The target was a cyclase from Chloroflexota.

Target sequence: MRRFHYQFEVRAPLQAVADFHRDTRALRRLTPPPIFVQFHYLEPLAEGSIAEFTLWFGPFPVRWRAVHTQVDEQRGFTDTQVAGPLRFWRHRHIFKALDAQRTLIREEIEYEYPPGMDGWWTRVVYSPLLLRFLFLYRSLITRWILERNRPSQ

Starting minibinder sequence: DEFYKELYDVQKEALEAAEDAGGSIEEQIEAAMDAGFEFMDENDREDEFPEAYLIALAIYGEVQSR

The two are predicted to dock like this:
Amino acid sequence: MRRFHYQFEVRAPLQAVADFHRDTRALRRLTPPPIFVQFHYLEPLAEGSIAEFTLWFGPFPVRWRAVHTQVDEQRGFTDTQVAGPLRFWRHRHIFKALDAQRTLIREEIEYEYPPGMDGWWTRVVYSPLLLRFLFLYRSLITRWILERNRPSQ
Amino acid sequence: DEFYKELYDVQKEALEAAEDAGGSIEEQIEAAMDAGFEFMDENDREDEFPEAYLIALAIYGEVQSR
Repeated sequence: MRRFHYQFEVRAPLQAVADFHRDTRALRRLTPPPIFVQFHYLEPLAEGSIAEFTLWFGPFPVRWRAVHTQVDEQRGFTDTQVAGPLRFWRHRHIFKALDAQRTLIREEIEYEYPPGMDGWWTRVVYSPLLLRFLFLYRSLITRWILERNRPSQ
Repeated sequence: DEFYKELYDVQKEALEAAEDAGGSIEEQIEAAMDAGFEFMDENDREDEFPEAYLIALAIYGEVQSR
């Protein structure tokens, strides 16, 4: 089992962070170019809700079906792969209020590559390095959206 | 395209300053993106965020290769 962690602070209240993630279409905004997100089926964020989408790496489609669990407005939620390219993927989103105007967002991922040569490309696409760049992008756009649009004091 | 030229210039200056200060890859990219945010906001072109990120990565690669 492989583990990946990333965390950052955003100058926004916990409720704003929760509201931003409540719209499951946020995945498109949180996915860096040149990857294109195509949604097939998308339920509002709730315990047991389903997201089904395709990530397009240029001409190469990667289809995903994920279930949301441990959905808690004050604590975060978890995405688990129920169908997709990896043997295992569980992504916990953890929200923690630092004060009334600042929130810590922590991403914890447990994952495993499929066995054999047929899934070899997942070791590149879901490498720790590319995950690090993915979550750097996510941290920056989350801060851009939430800090830019906040009401003034 | 003047917008992208100026965006590149402001991002590069910020990235290089962060590198000179001993910043990590994250700190360098963040510095470039903070400068890019300000520039995009001043020009009311918020939808250019993905392009700014690609530009910041390109600048980082350029700086590391010299």

Every structure and binding outcome described here was computed, and none was measured.

The first step put leucine in place of binder Ile25 in helix 2 and threonine in place of Glu51 in helix 3, and computed binding went up. Leucine lay against target Phe133 as isoleucine had, while neither residue at position 51 kept steady contact with the target. The contacts did not explain the gain, and neither substitution could be credited alone. This variant became the current lead.

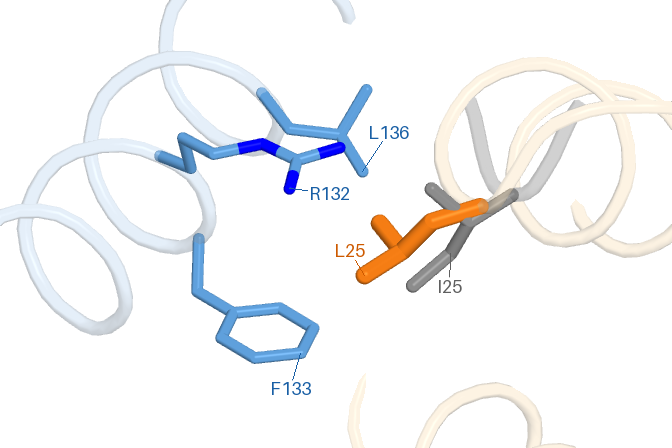
Leucine (orange) in place of Ile25 (gray), with target Arg132, Phe133 and Leu136 in blue. In every panel, a dashed line is a polar contact in that particular model; some don't hold up in repeat predictions, and the text doesn't count them.

With leucine in place of Glu30 in helix 2, predicted binding was far weaker. The glutamate had only grazed target Leu136 and Leu140, yet the variant could not be reliably placed on the target. Glu30 had paired with target Arg143 in the starting design, so its negative charge may have mattered. Glutamate was kept.

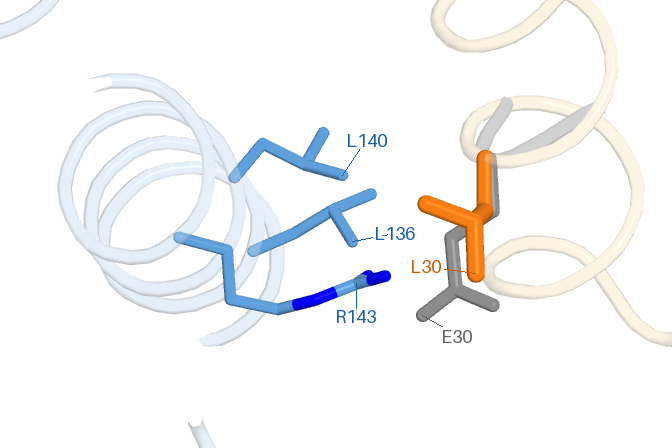
Leucine in place of Glu30, overlaid on the earlier design's pose, with target Leu136, Leu140 and Arg143.

Histidine in place of Phe49, in helix 3, underperformed the current lead in silico. The phenyl ring had nestled among target Tyr137, Leu140, Ile141 and Trp144, whereas histidine reached only Ile141. Binder Phe37 gained contact with target Ile141, and binder Tyr53 lost target Leu140. The smaller, more polar ring probably suited this hydrophobic patch less well, and it was not retained.

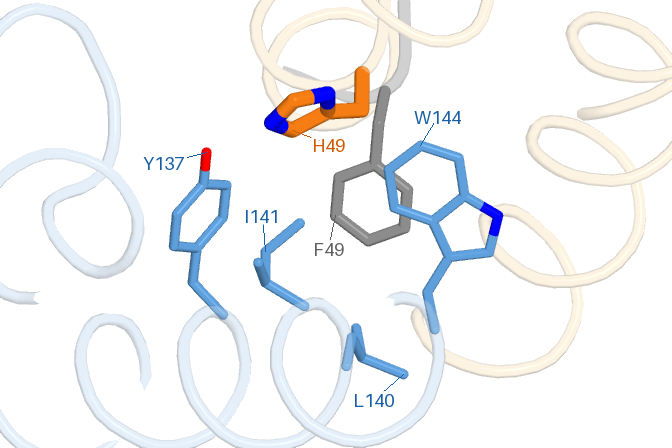
Histidine in place of Phe49, with target Tyr137, Leu140, Ile141 and Trp144.

Glutamine in place of Phe37, in helix 2, sent computed binding sharply down. Phenylalanine had rested against target Trp144 and Arg148, while the variant yielded no dependable model of the complex. A polar amide was presumably a poor partner for the broad tryptophan ring. The current lead stood.

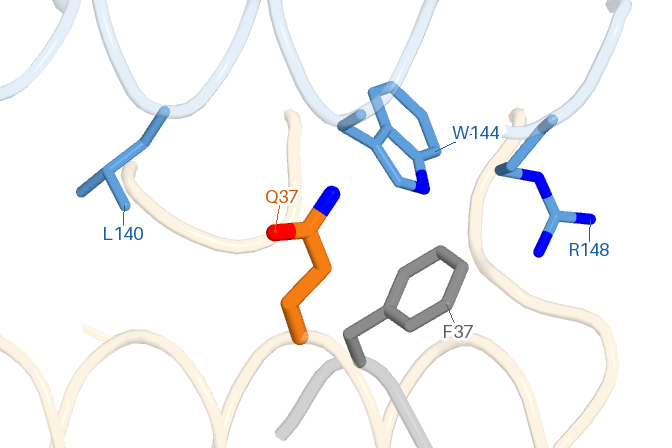
Glutamine in place of Phe37, overlaid on the earlier design's pose, with target Leu140, Trp144 and Arg148.

A variant with valine in place of Leu57, in helix 3, was predicted to bind much more tightly. Both side chains touched target Phe133, and binder Phe49 lost its contact with target Tyr137, so the contacts offered no clear explanation. The shorter side chain may have let the helix settle more comfortably against Phe133. Val57 was carried forward.

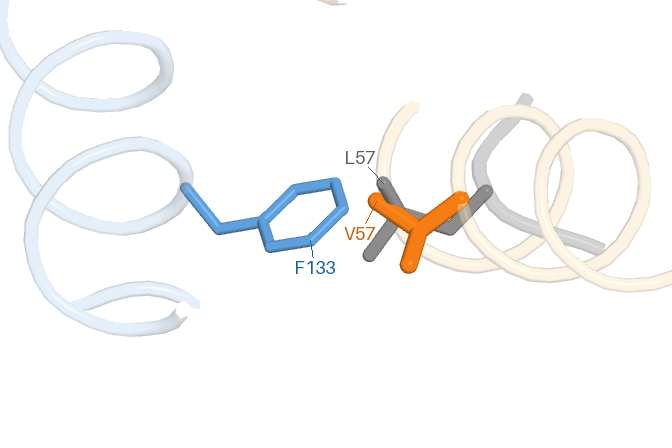
Valine in place of Leu57, with target Phe133.

Alanine in place of Glu46, in the loop between helices 2 and 3, left computed binding about the same. Glutamate had brushed target Trp144 and Arg148, and alanine still lightly touched Trp144. Such marginal contacts apparently contributed little, and the substitution was not adopted.

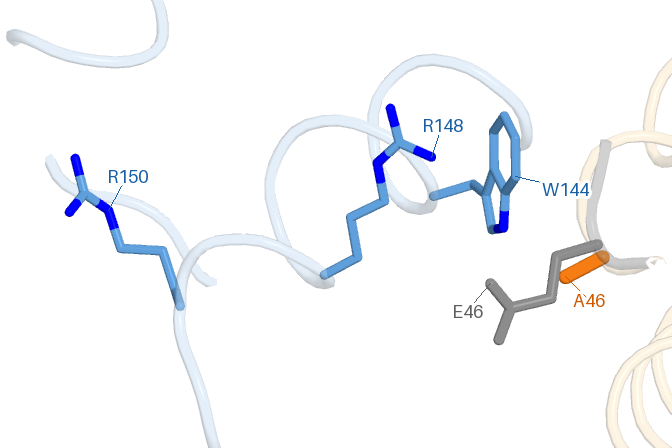
Alanine in place of Glu46, with target Trp144, Arg148 and Arg150.

Predicted binding was far weaker with methionine in place of Tyr53 in helix 3. Tyrosine had contacted target Pro32, Leu136, Tyr137 and Leu140 and formed a hydrogen bond to the backbone of Phe133. Methionine, lacking both ring and hydroxyl, touched only Phe133 and Tyr137. Binder Leu25 and Tyr60 also lost target Phe133, and Leu25 lost Arg132, although binder Phe49 regained target Tyr137. The tyrosine seemed to help seat its neighbors, and it was kept.

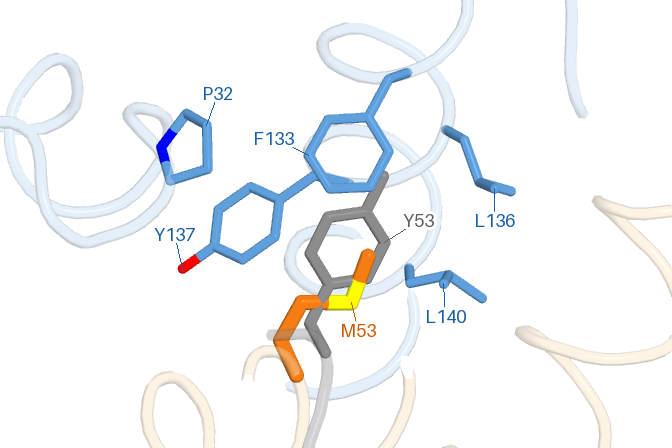
Methionine in place of Tyr53, with target Pro32, Phe133, Leu136, Tyr137 and Leu140.

Alanine in place of Leu54, in helix 3, roughly matched the current lead in silico. Both residues met target Pro33, which suggested that a methyl group was enough beside this target loop. Leucine remained.

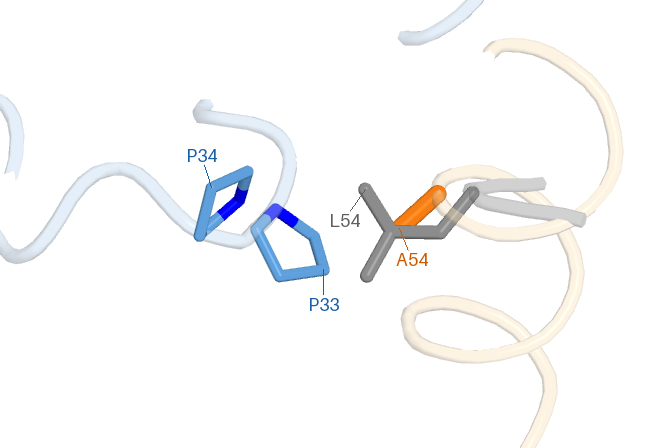
Alanine in place of Leu54, with target Pro33 and Pro34.

The next step put tryptophan in place of Glu26 in helix 2, and computed binding went down steeply. Glutamate had formed a salt bridge with target Arg132 and leaned on Leu136, but the variant's position on the target was uncertain. The lost charge, the added bulk or both could have been responsible. The substitution was dropped.

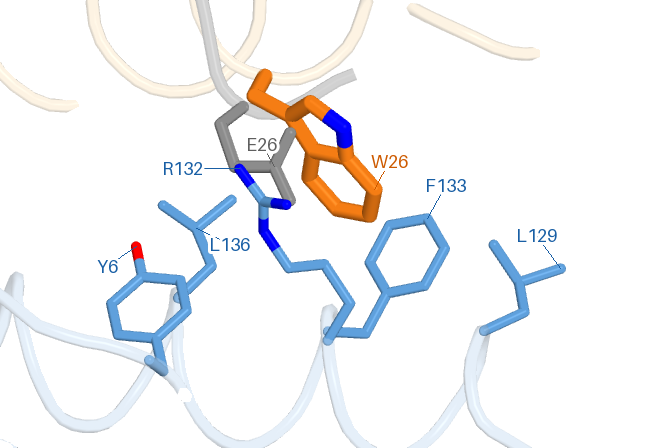
Tryptophan in place of Glu26, with target Tyr6, Leu129, Arg132, Phe133 and Leu136.

Arginine in place of Phe49 together with isoleucine in place of Pro50, both in helix 3, greatly underperformed in silico. Phe49 had engaged target Leu140, Ile141 and Trp144, and Pro50 had sat against target Pro33. No trustworthy bound arrangement emerged for the variant. A charge on the hydrophobic patch was a plausible cause, but this step could not separate the substitutions, and neither was kept.

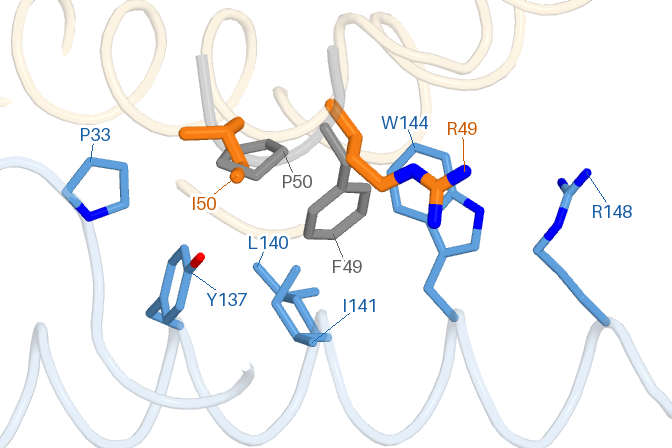
Arginine in place of Phe49 and isoleucine in place of Pro50, with target Pro33, Tyr137, Leu140, Ile141, Trp144 and Arg148.

With isoleucine in place of Phe37 in helix 2, predicted binding was stronger. Isoleucine preserved the contact with target Trp144, and binder Phe49 again reached target Tyr137. Taken with the glutamine result, this suggested that the position needed a hydrophobic side chain but not an aromatic one. Ile37 joined Leu25, Thr51 and Val57 in the current lead.

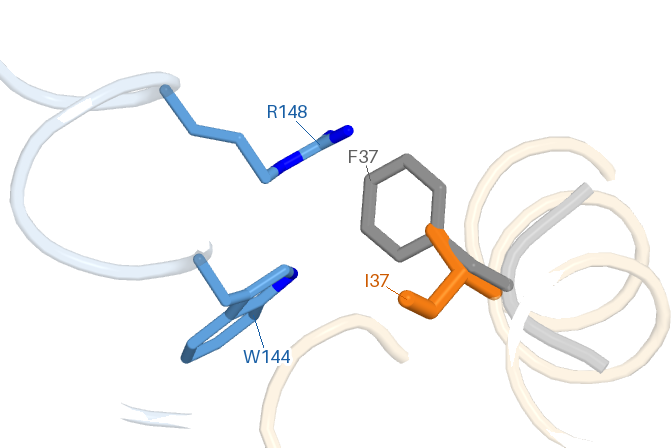
Isoleucine in place of Phe37, with target Trp144 and Arg148.

Arginine in place of Phe49, this time alone, gave a design predicted to bind far more weakly. Of the phenyl ring's contacts with target Tyr137, Leu140, Ile141 and Trp144, arginine kept only Trp144, and it brought a positive charge close to target Arg148. Binder Ile37 lost Trp144, while binder Glu30 gained a salt bridge with target Arg143. Poorer hydrophobic packing and charge repulsion probably both contributed, and Phe49 stayed.

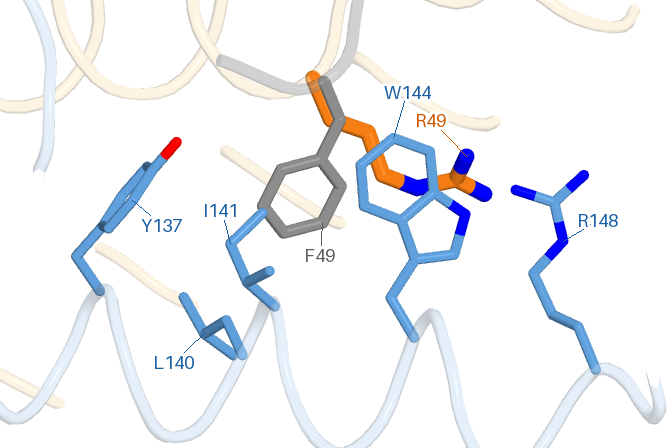
Arginine in place of Phe49, with target Tyr137, Leu140, Ile141, Trp144 and Arg148.

Computed binding was essentially unchanged with aspartate in place of Glu46 in the binder loop. The shorter acid traded contact with target Trp144 for a salt bridge with Arg148. As with alanine, the position appeared tolerant, and the current lead was retained.

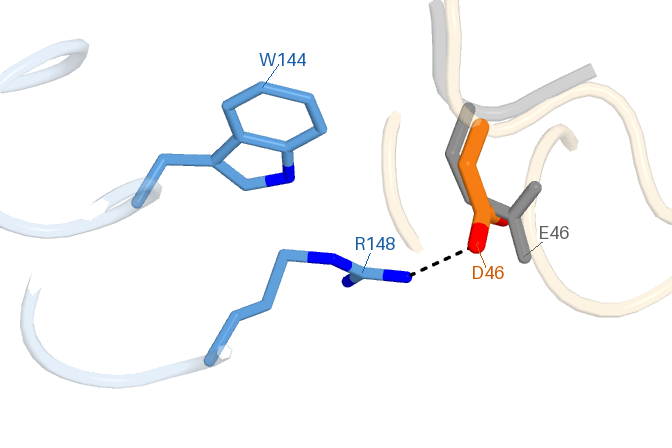
Aspartate in place of Glu46, with target Trp144 and Arg148.

Methionine in place of Tyr53, now in the design carrying Ile37, again underperformed by a wide margin in silico. It touched only target Tyr137, giving up Pro32, Leu136, Leu140 and the hydrogen bond to the Phe133 backbone. The repeat supported a central role for tyrosine, which was kept, though it did not show whether the ring or the hydroxyl mattered more.

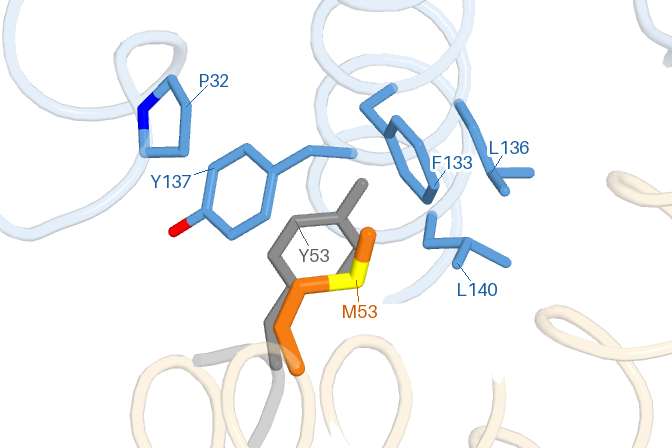
Methionine in place of Tyr53, with target Pro32, Phe133, Leu136, Tyr137 and Leu140.

Methionine in place of Leu25 in helix 2, combined with leucine in place of Pro50 in helix 3, made predicted binding much weaker. Methionine retained target Arg132 and Phe133, and Leu50 added target Tyr137 to the existing Pro33 contact. Binder Glu30 paired with target Arg143, but binder Tyr53 and Val57 lost target Pro32 and Phe133, respectively. Helix 3 may have shifted, although neither substitution could be blamed alone. Both were set aside.

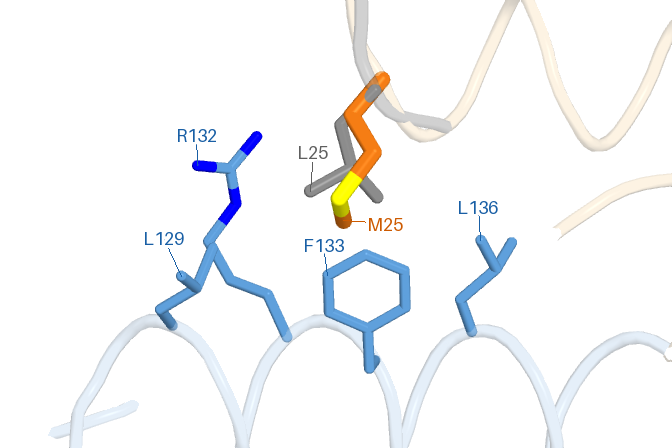
Methionine in place of Leu25, with target Leu129, Arg132, Phe133 and Leu136.

With aspartate in place of Leu25 in helix 2 and isoleucine in place of Leu54 in helix 3, computed binding went far down. Aspartate exchanged leucine's packing against target Arg132 and Phe133 for a salt bridge with Arg132, while isoleucine kept target Pro33. Binder Glu30 gained a salt bridge with target Arg143, but binder Val57 lost Phe133. The new ion pairs perhaps could not offset poorer packing around Phe133, though an effect of Ile54 was not excluded. Neither substitution was adopted.

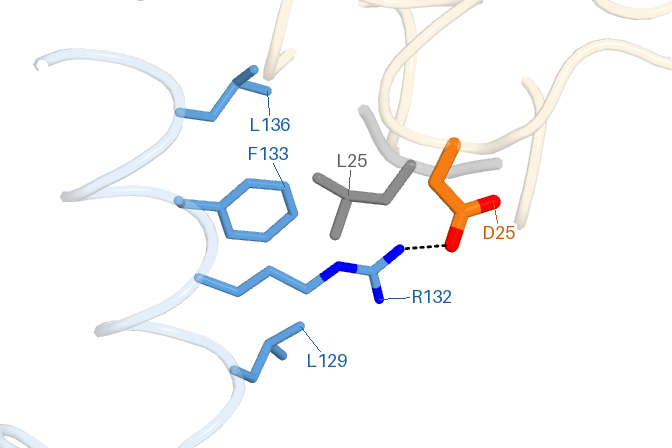
Aspartate in place of Leu25, with target Leu129, Arg132, Phe133 and Leu136.

The best design overall carried Leu25, Ile37, Thr51 and Val57. Its interface was modelled with confidence, and it was predicted to bind far more tightly than the starting design.

Final sequence: DEFYKELYDVQKEALEAAEDAGGSLEEQIEAAMDAGIEFMDENDREDEFPTAYLIAVAIYGEVQSR

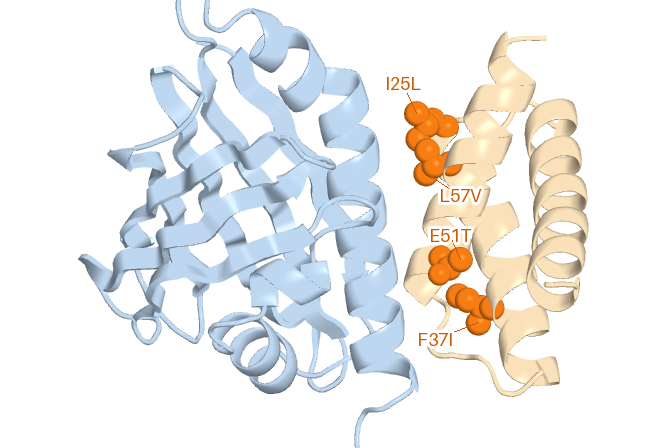
The whole final complex, with the target in pale blue, the binder in pale orange and side chains that differ from the start as orange spheres.

The predictions favored a binder that covered the target's hydrophobic helical face from Phe133 to Trp144 and reached its loop at Pro32 and Pro33. At the center, they favored a nonpolar aromatic ring at binder position 49 and a tyrosine at 53 that both packed broadly and hydrogen bonded to the target backbone. On either side, smaller hydrophobic residues were preferred: isoleucine over phenylalanine at 37, against target Trp144, and valine over leucine at 57, against target Phe133. Binder Leu25, Ile29, Met33, Pro50 and Tyr60 extended this surface. At the rim, binder Glu26 and Asp41 paired with target Arg132 and Arg148, although Asp41 was never varied, and positions 46 and 54 tolerated alanine.

The predictions disfavored polar or charged replacements at 37 and 49, methionine at 53, and hydrophobic replacements for the glutamates at 26 and 30. They also disfavored the paired substitutions that removed Leu25 or Pro50, and added salt bridges did not rescue variants that had lost hydrophobic packing.